# Swaps in a nanobody against EngB

The target is EngB, a probable bacterial GTP-binding protein.

Target sequence: MRITRVEYVISAASPRQFPREGLPEIAFVGRSNVGKSSLLNSLAQRKNLAKVSQTPGKTRLINFFRINNHCFFVDLPGYGFARVPKSVKEHWSKLLDHYLRNRKELVGVVQLVDLRHPPSAEDCQMFAWLQNYGIPVFVVGTKADKLPRGRRREQEKQVAEVLGLPPGVPLVSHSAKTGEGREELLRLLEKWVLQASS

Starting nanobody: QVQLQESGGGLVQPGGSLRLSCAASGRTVRESIVSWFRQAPGKEREFVAVALFLFDGTFYADSVQGRFTVSRDDAKNTVYLQMNSLKPEDTAVYYCAISRYGPSPQRYGYWGQGTQVTVSS

Structure prediction before any mutation:
């Protein structure tokens, strides 16, 4: 996938605000501060995606970015919000459940985990959530540049083991700083878009 | 040491309701992947429901969808299975289980001893 055009379209707080363009959608999810905005900027080679997702009032919305007029990148709200009211967590969960259960345009999810640490309970429950919907998923281990090369394989194996990653589900190590994993991830995402267009 | 104790089973007429409890110790149910399974005589243990409480996520086997509901009480560290509109085919020993890891079936490391549910007229 070569990305030449990126357009912010909408930040949705409810399903009625979801775009009706019929394009395939790739969603991105991860714990807050996992590096999701940096990954999106790295994939699109743009700085403005991070700016939108960090705007006050939009960090808990679903952000839609049109890519090459062929698909959407869908920025889901980050999880791991221990200091927010219960009602906010419930709204987040209902909006996400509705999107994952009912959104026909959704072709796959990229789940981000911090490669430096074992996956959290929230990471494991999010992965189980995606698996129970039967949604295609890739796992991206972020901040790969923060690991010594000699520890990379061990951490990748630990992340896969703790998540319970099935055979055939990719784990891609990525660094927004070095560009590691960008081209591999874009190739994998292109497969999802092409399969949806057949 | 993780321990699970199911309770609340019994005899009920078709169309009736029961609520099963799974009291846990040694691990918080909120942060765990918690599942319900059942086993009828002469059959394999089958999946009933899974709860992903950090996200209010629940999933049910097709045979119980719309009739069974999973919930929790964090103060009691207990998971509930509310069973409504019960049918004779729901007759089984019901088990709760806590996964140590993600949803891999081979990774459910902690199981209760089970509680019998019998649906009969």
């Amino acid at each position: 996938m070569r990305i030449t055009r990126v357009e912010y379209v909408i930040s949705a707080a409810s399903p009625r605000q979801f775009p009706r363009e019929g394009l395939p959608e790739i969603a991105f999810v991860g714990r807050s501060n996992v590096g999701k905005s940096s990954l999106l900027n790295s994939l699109a080679q743009r700085k403005n995606l991070a700016k939108v997702s960090q705007t006050p009032g939009k960090t808990r919305l679903i952000n839609f970015f049109r890519i090459n007029n062929h698909c959407f990148f869908v920025d889901l709200p980050g999880y791991g919000f221990a200091r927010v009211p219960k009602s906010v967590k419930e709204h987040w969960s209902k909006l996400l459940d509705h999107y994952l259960r009912n959104r026909k345009e959704l072709v796959g999810v990229v789940q981000l985990v911090d490669l430096r640490h074992p996956p959290s309970a929230e990471d494991c429950q999010m992965f189980a959530w995606l698996q129970n919907y039967g949604i295609p998923v890739f796992v991206v281990g972020t901040k790969a540049d923060k690991l010594p090369r000699g520890r990379r394989r061990e951490q990748e194996k630990q992340v896969a083991e703790v998540l319970g990653l099935p055979p055939g589900v990719p784990l891609v190590s990525h660094s927004a700083k070095t560009g590691e994993g960008r081209e591999e991830l874009l190739r994998l995402l292109e497969k999802w878009v092409l399969q949806a267009s057949s | 040491q993780v321990q699970l104790q199911e309770s609340g089973g019994g005899l009920v007429q078709p169309g009736g309701s029961l609520r099963l409890s799974c009291a846990a110790s040694g691990r918080t149910v909120r942060e765990s992947i918690v599942s319900w399974f059942r086993q009828a005589p002469g059959k394999e243990r089958e999946f009933v429901a899974v709860a992903l409480f950090l996200f209010d996520g629940t999933f049910y086997a097709d045979s119980v969808q719309g009739r069974f509901t999973v919930s929790r009480d964090d103060a009691k560290n207990t998971v509930y299975l509310q069973m409504n509109s019960l049918k004779p085919e729901d007759t089984a020993v019901y088990y709760c289980a806590i996964s140590r890891y993600g949803p891999s079936p081979q990774r459910y490391g902690y199981w209760g001893q089970g509680t019998q549910v019998t649906v009969s007229s």

The site is mostly helical. It includes the target's K89 to D97, A121 to Y133 and E161 to G164, with Y79 from a loop. The starting nanobody meets it mainly through CDR2, with help from CDR1 and CDR3. Numbering runs sequentially along each chain.

All structures and binding changes here are computed, not measured: each outcome reflects how a predictive model rates the interface. Every swap is in the nanobody, and each variant is compared with the parent sequence, the best design up to that point.

## S32→N, F55→L, G57→R, P103→V

Predicted affinity is much higher. G57 only grazes the target's W129, whereas R57 lies against it, hydrogen-bonds to S93 and forms a salt bridge with D97. L55 keeps the phenylalanine's contacts with the target's Y79, W92, E122, Q125, M126 and W129. The binder's D56 gains a backbone hydrogen bond to the target's S93, while R30 and position 32 lose theirs to Q125. Arginine's reach and charge plausibly explain the gain, though no swap is isolated. This becomes the parent sequence.

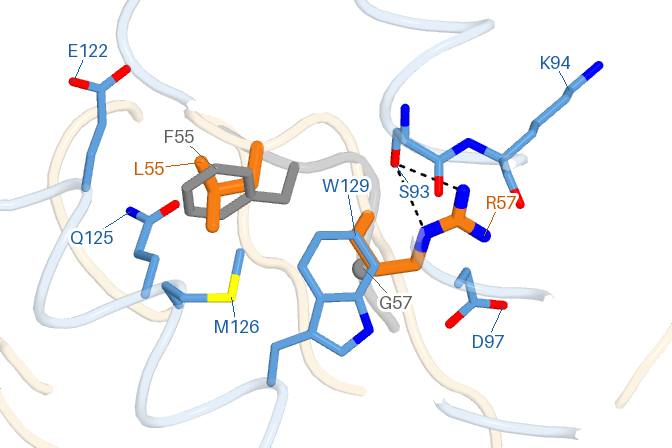
F55→L and G57→R near the target's S93, D97 and W129, with old side chains gray, new ones orange and target residues blue. Each close-up shows one of several predicted models, with close polar atoms joined by dashes; the discussion ignores those that don't recur across predictions.

## L52→G, R57→M, S104→K

These swaps are expected to hurt badly, and the model cannot place the nanobody reliably. Glycine removes the side chain that rests on the target's Q125, A128 and W129, and methionine cannot form a salt bridge with D97. Either loss could matter. The parent sequence stays.

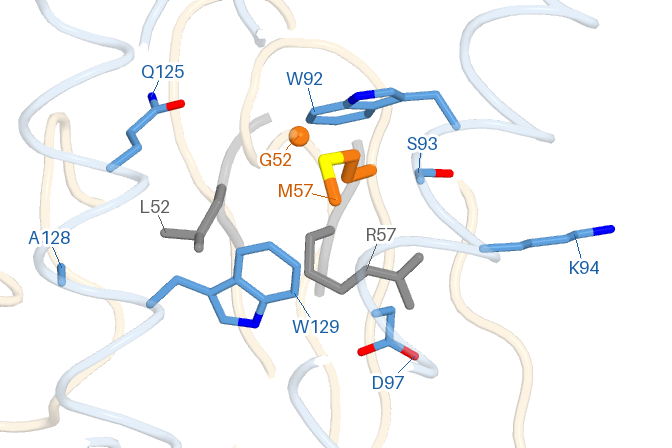
R57→M and L52→G near the target's D97, A128 and W129.

## L55→F, R57→G

Restoring these starting residues is predicted to weaken binding greatly. The pose becomes uncertain even though the binder's N32 and V103 remain. This suggests that the earlier gain depends on L55, R57 or both.

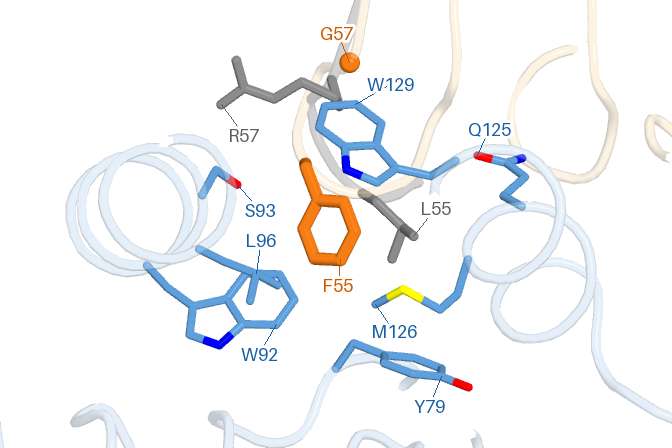
L55→F and R57→G near the target's W92, S93 and W129.

## L55→F, D56→G, R57→F, R107→Q

This variant is inferior by the score. F55 makes the same contacts as leucine, but G56 loses its backbone hydrogen bond to the target's S93, and L54 loses one to the target's K89. F57 covers the target's D97 and W129 without arginine's hydrogen bonds or salt bridge. The missing polar contacts are a likely cause.

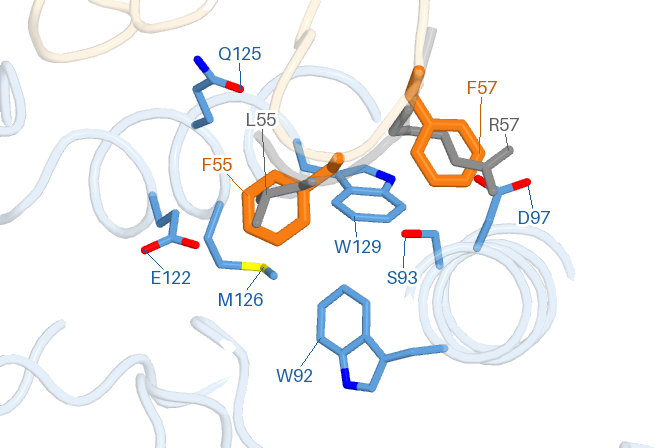
L55→F and R57→F near the target's S93, D97 and W129.

## N32→T, V50→T, Y101→I

Predicted affinity is far lower, and the nanobody docks differently. Y101 rests on the target's V162 in the parent sequence, but I101 sits against P170, L188 and K191, while T50 meets the target's P167. These contacts belong to another pose, so they say little about fit at the original site.

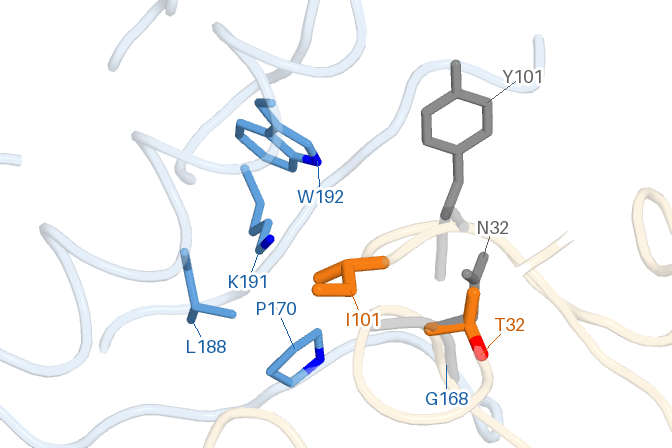
Y101→I and N32→T, with the old binder laid onto the new pose, near the target's P170, L188 and K191.

## F53→G, D56→E, R100→I, Y101→F

The set is expected to hurt considerably. G53 retains the backbone hydrogen bond to the target's Q125, and F101 touches E161 as well as V162. However, E56 stays near the target's like-charged E90 and loses the bond to S93. The unchanged R57 also loses part of its hold on that serine, and L55 leaves the target's E122. A loosened CDR2 may outweigh the new contacts.

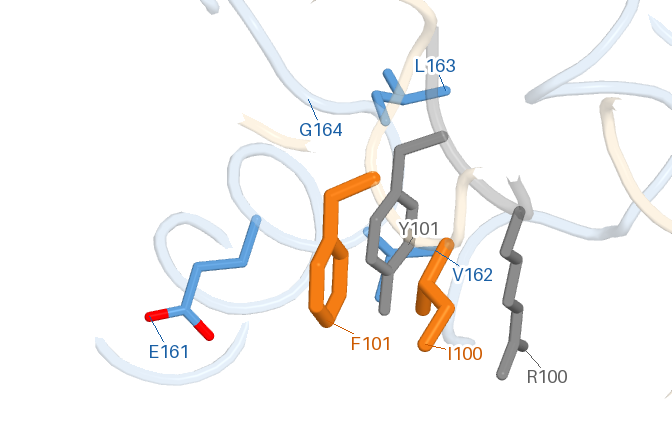
Y101→F and R100→I near the target's E161 and V162.

## R30→E, V50→I, L52→I, L54→Y

Binding is predicted to weaken sharply, with no dependable pose. E30 would remove a like-charge pairing with the target's K89, but no benefit shows. Branched isoleucine and bulky tyrosine may fit poorly where the two leucines lie along the target's helix from A121 to W129.

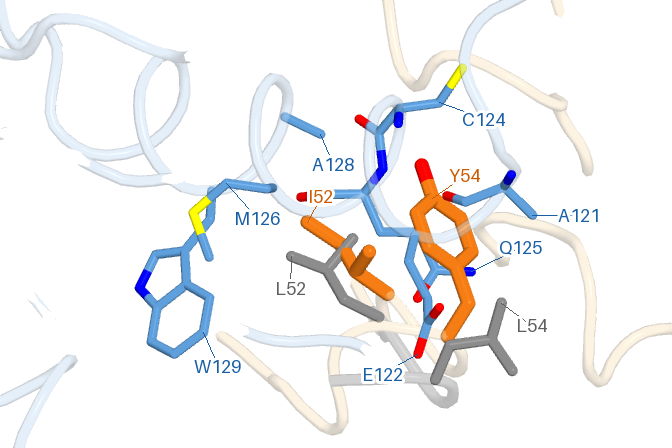
L54→Y and L52→I, laid onto the parent's pose, near the target's A121, Q125 and W129.

## I33→F, L55→D, R57→G, Y101→T

By the score this variant is far inferior, and its placement is unresolved. Aspartate would put a negative charge among the target's Y79, W92, M126 and W129, close to acidic E122. That is probably costly, as is giving up the binder's R57.

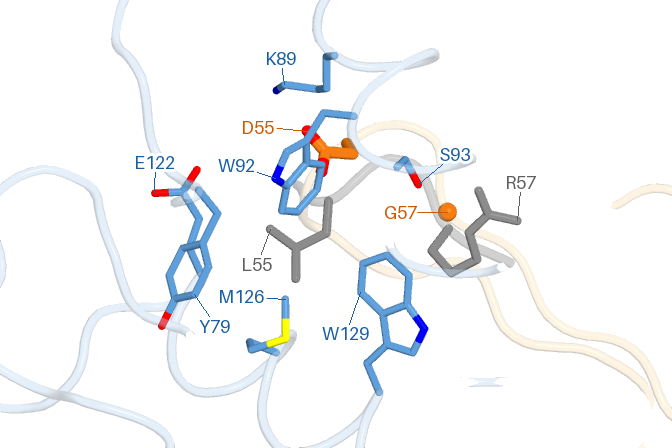
L55→D and R57→G, laid onto the parent's pose, near the target's Y79, W92 and M126.

## L52→S, L54→F, D56→Y, R57→W

Predicted affinity drops steeply, and no trustworthy complex emerges. Serine offers less nonpolar surface to the target's A128 and W129, and tryptophan cannot pair charges with D97. The added aromatic bulk may also crowd CDR2.

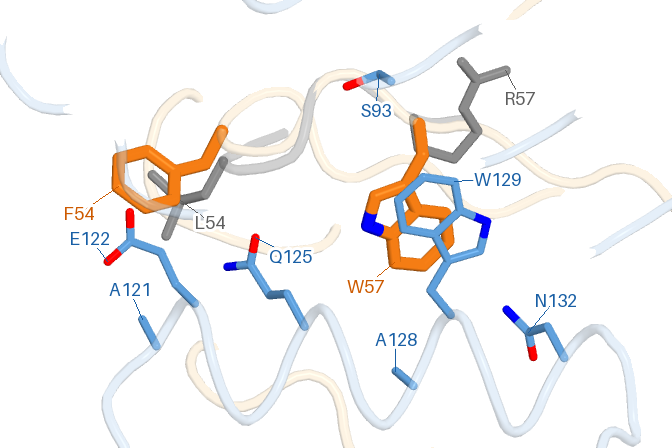
R57→W and L54→F near the target's S93, Q125 and W129.

## N32→D, L54→Q

This pair is expected to do substantial harm, and it leaves the pose in doubt. N32 only brushes the target's Q125, while L54 lies against A121, E122 and Q125. A polar replacement for leucine seems the likelier problem, but the new charge at 32 could contribute.

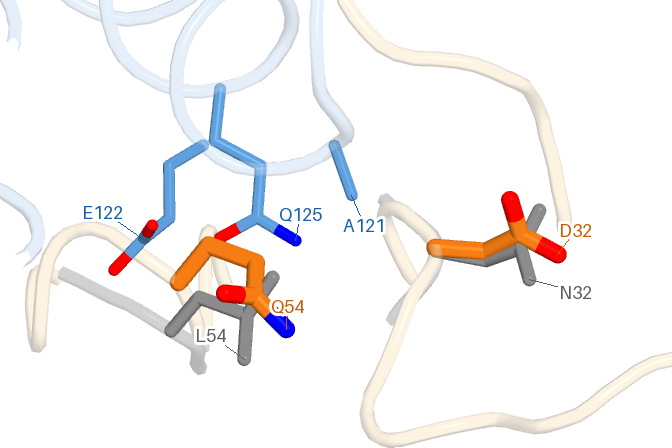
L54→Q and N32→D, laid onto the parent's pose, near the target's A121, E122 and Q125.

## L54→Q, R57→Q, Y101→I

Predicted affinity is again much lower. Q54 keeps the target's E122 and Q125 but loses A121 and the backbone bond to K89. Q57 hydrogen-bonds to the target's D97, without a salt bridge or any hold on S93, and I101 merely skims the target's E161 to G164. Neutral glutamine appears to be an incomplete substitute for arginine.

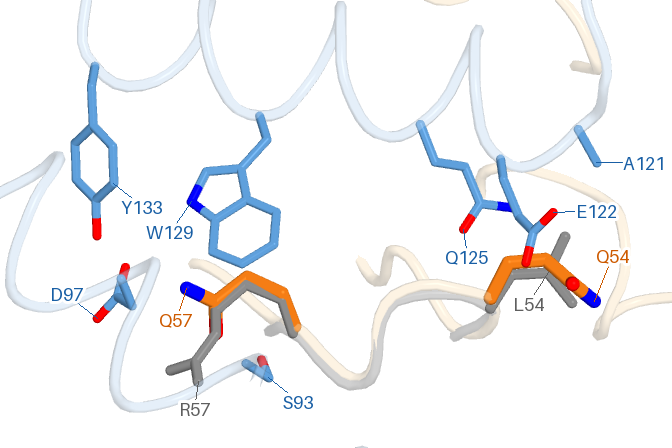
L54→Q and R57→Q near the target's D97, A121 and Q125.

## R30→S, F59→Y

The two swaps are predicted to weaken binding markedly. F59 contacts the target's W129, N132 and Y133, but Y59 retains only N132. The binder's R57 also lets go of the target's S93. The added hydroxyl may shift this end of CDR2, although S30 cannot be ruled out.

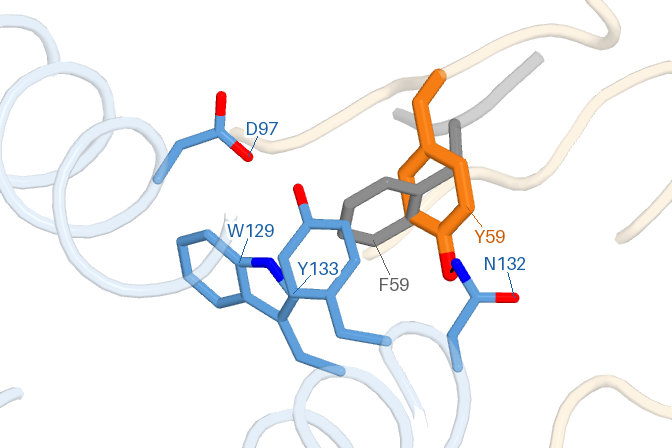
F59→Y near the target's W129, N132 and Y133.

## L55→E, R57→S

The variant is greatly inferior by the score, and the model settles on no clear pose. Like aspartate, glutamate would bring charge into the target's largely nonpolar pocket around W92 and M126. Serine is probably too short to bridge the target's S93 and D97.

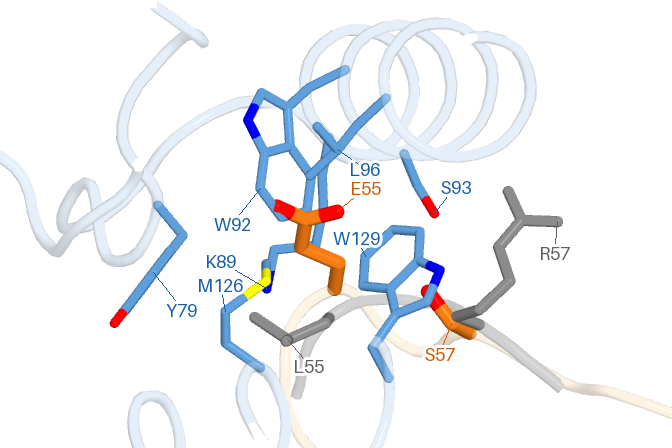
L55→E and R57→S, laid onto the parent's pose, near the target's W92, S93 and M126.

## L54→Y, L55→M, R107→Y

These changes are expected to hurt severely, and docking is uncertain even with R57 intact. Methionine keeps position 55 nonpolar, and R107 has only a faint contact with the target's G164 and L165 to lose. Y54, shared with an earlier unplaced variant, is a plausible suspect.

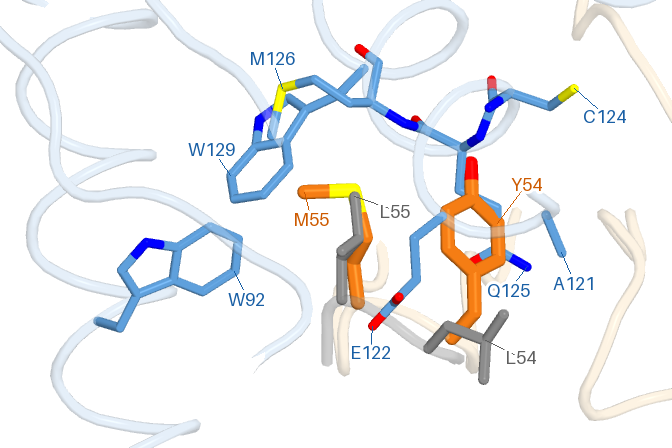
L55→M and L54→Y, laid onto the parent's pose, near the target's W92, A121 and Q125.

## R57→I, F59→L, Y101→F

Predicted affinity is lower. L59 and F101 preserve their predecessors' contacts. I57 still lies against the target's D97 and W129 but makes no polar bonds, and the binder's L52 loses the target's A128. As with F57, nonpolar contact seems to replace only part of what arginine offers.

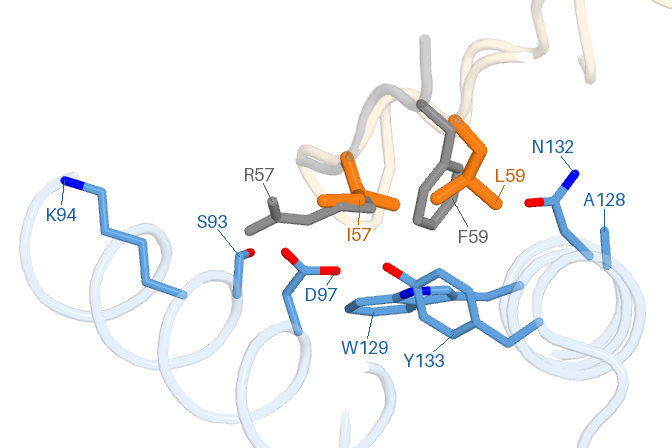
R57→I and F59→L near the target's D97, W129 and Y133.

## E31→L, R57→V, F59→V, Y101→N

A large weakening of binding is predicted, without a credible pose. Short valines replace both side chains that meet the target's D97, W129 and Y133, probably leaving that patch poorly covered. The other swaps may add to the loss.

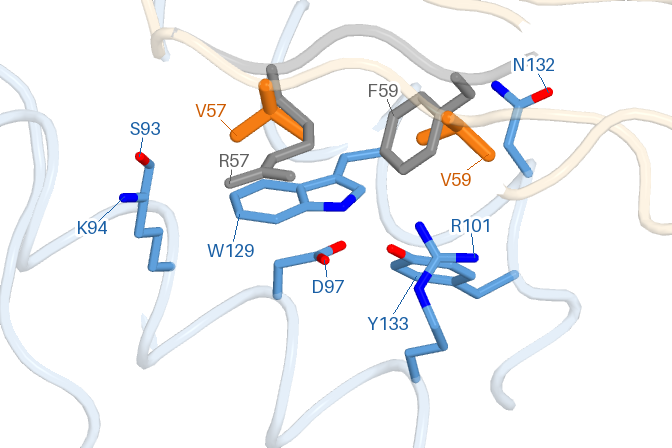
R57→V and F59→V near the target's D97, W129 and Y133.

## G102→L, R107→Q, Y108→F

These CDR3 swaps are expected to help. G102 only grazes the target's L163, while L102 rests on A128. The binder's R100 gains the target's C124 and V162, and Y101 moves from V162 to G164. Neither Q107 nor F108 makes a lasting contact, so the benefit may come from reseating the loop. This becomes the parent sequence.

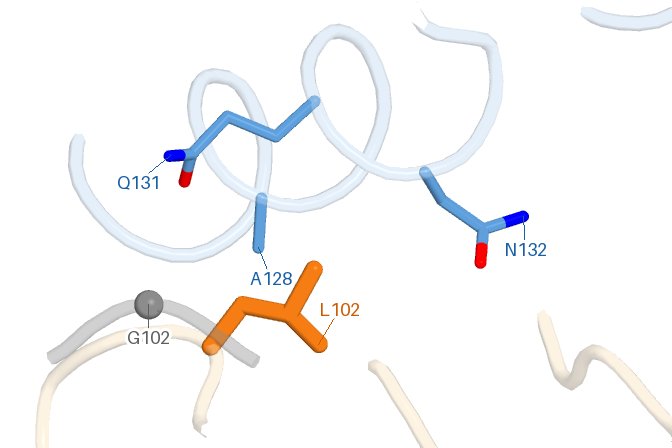
G102→L near the target's A128, Q131 and N132.

## L102→G, G109→P

This variant is superior by the score. G102 only brushes the target's A128 and Q131, while neighboring V103 gains contact with A128. The leucine therefore appears dispensable, at least with proline present. P109 has no consistent target contact. It might stiffen CDR3, but the contacts do not explain the gain. Both swaps are kept.

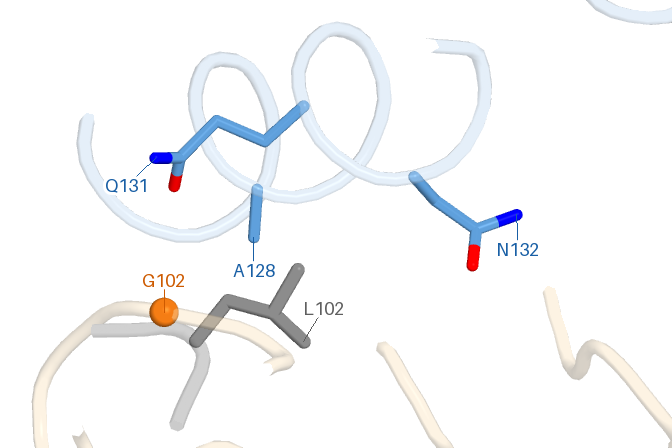
L102→G near the target's A128, Q131 and N132.

## What the predictions favor

The best design carries S32→N, F55→L, G57→R, P103→V, R107→Q, Y108→F and G109→P. Its modelled interface is confident, and its predicted affinity is far higher than that of the starting nanobody.

Final sequence: QVQLQESGGGLVQPGGSLRLSCAASGRTVRENIVSWFRQAPGKEREFVAVALFLLDRTFYADSVQGRFTVSRDDAKNTVYLQMNSLKPEDTAVYYCAISRYGVSPQQFPYWGQGTQVTVSS

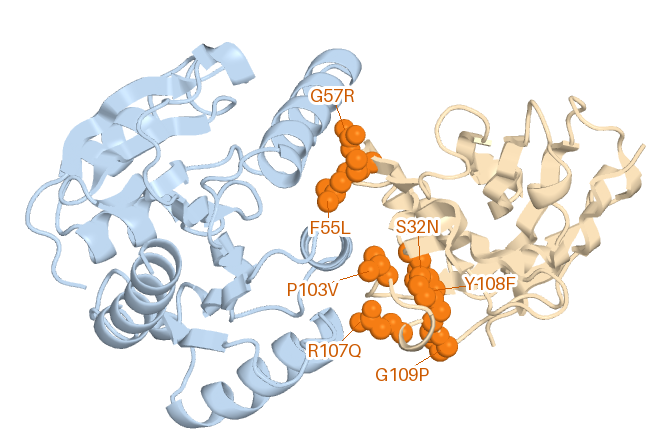
The whole final complex, with the target pale blue, the binder pale orange and side chains that differ from the start as orange spheres.

The predictions favor an interface carried by CDR2, though swaps always come in groups, so single-position preferences are inferences. The binder's L52 and L54 lie along the target's Q125 helix, and L55 fills the pocket lined by Y79, W92, M126 and W129. Position 57 calls for a long, positive hydrogen-bond donor, arginine, to engage the target's S93 and D97. Position 59 suits a sizeable nonpolar side chain, such as phenylalanine, against the target's W129, N132 and Y133. Backbone hydrogen bonds from binder positions 53 to 56 reach the target's K89, S93 and Q125.

CDR3 adds support, with R100 on the target's C124, Y101 on L163 and G164, and V103 on A128 and Q131. Its positions 107 to 109 offer room for change away from the interface. The predictions argue against replacing R57 or the leucines at 52 and 54, placing an acid at 55, or using tyrosine or valine at 59.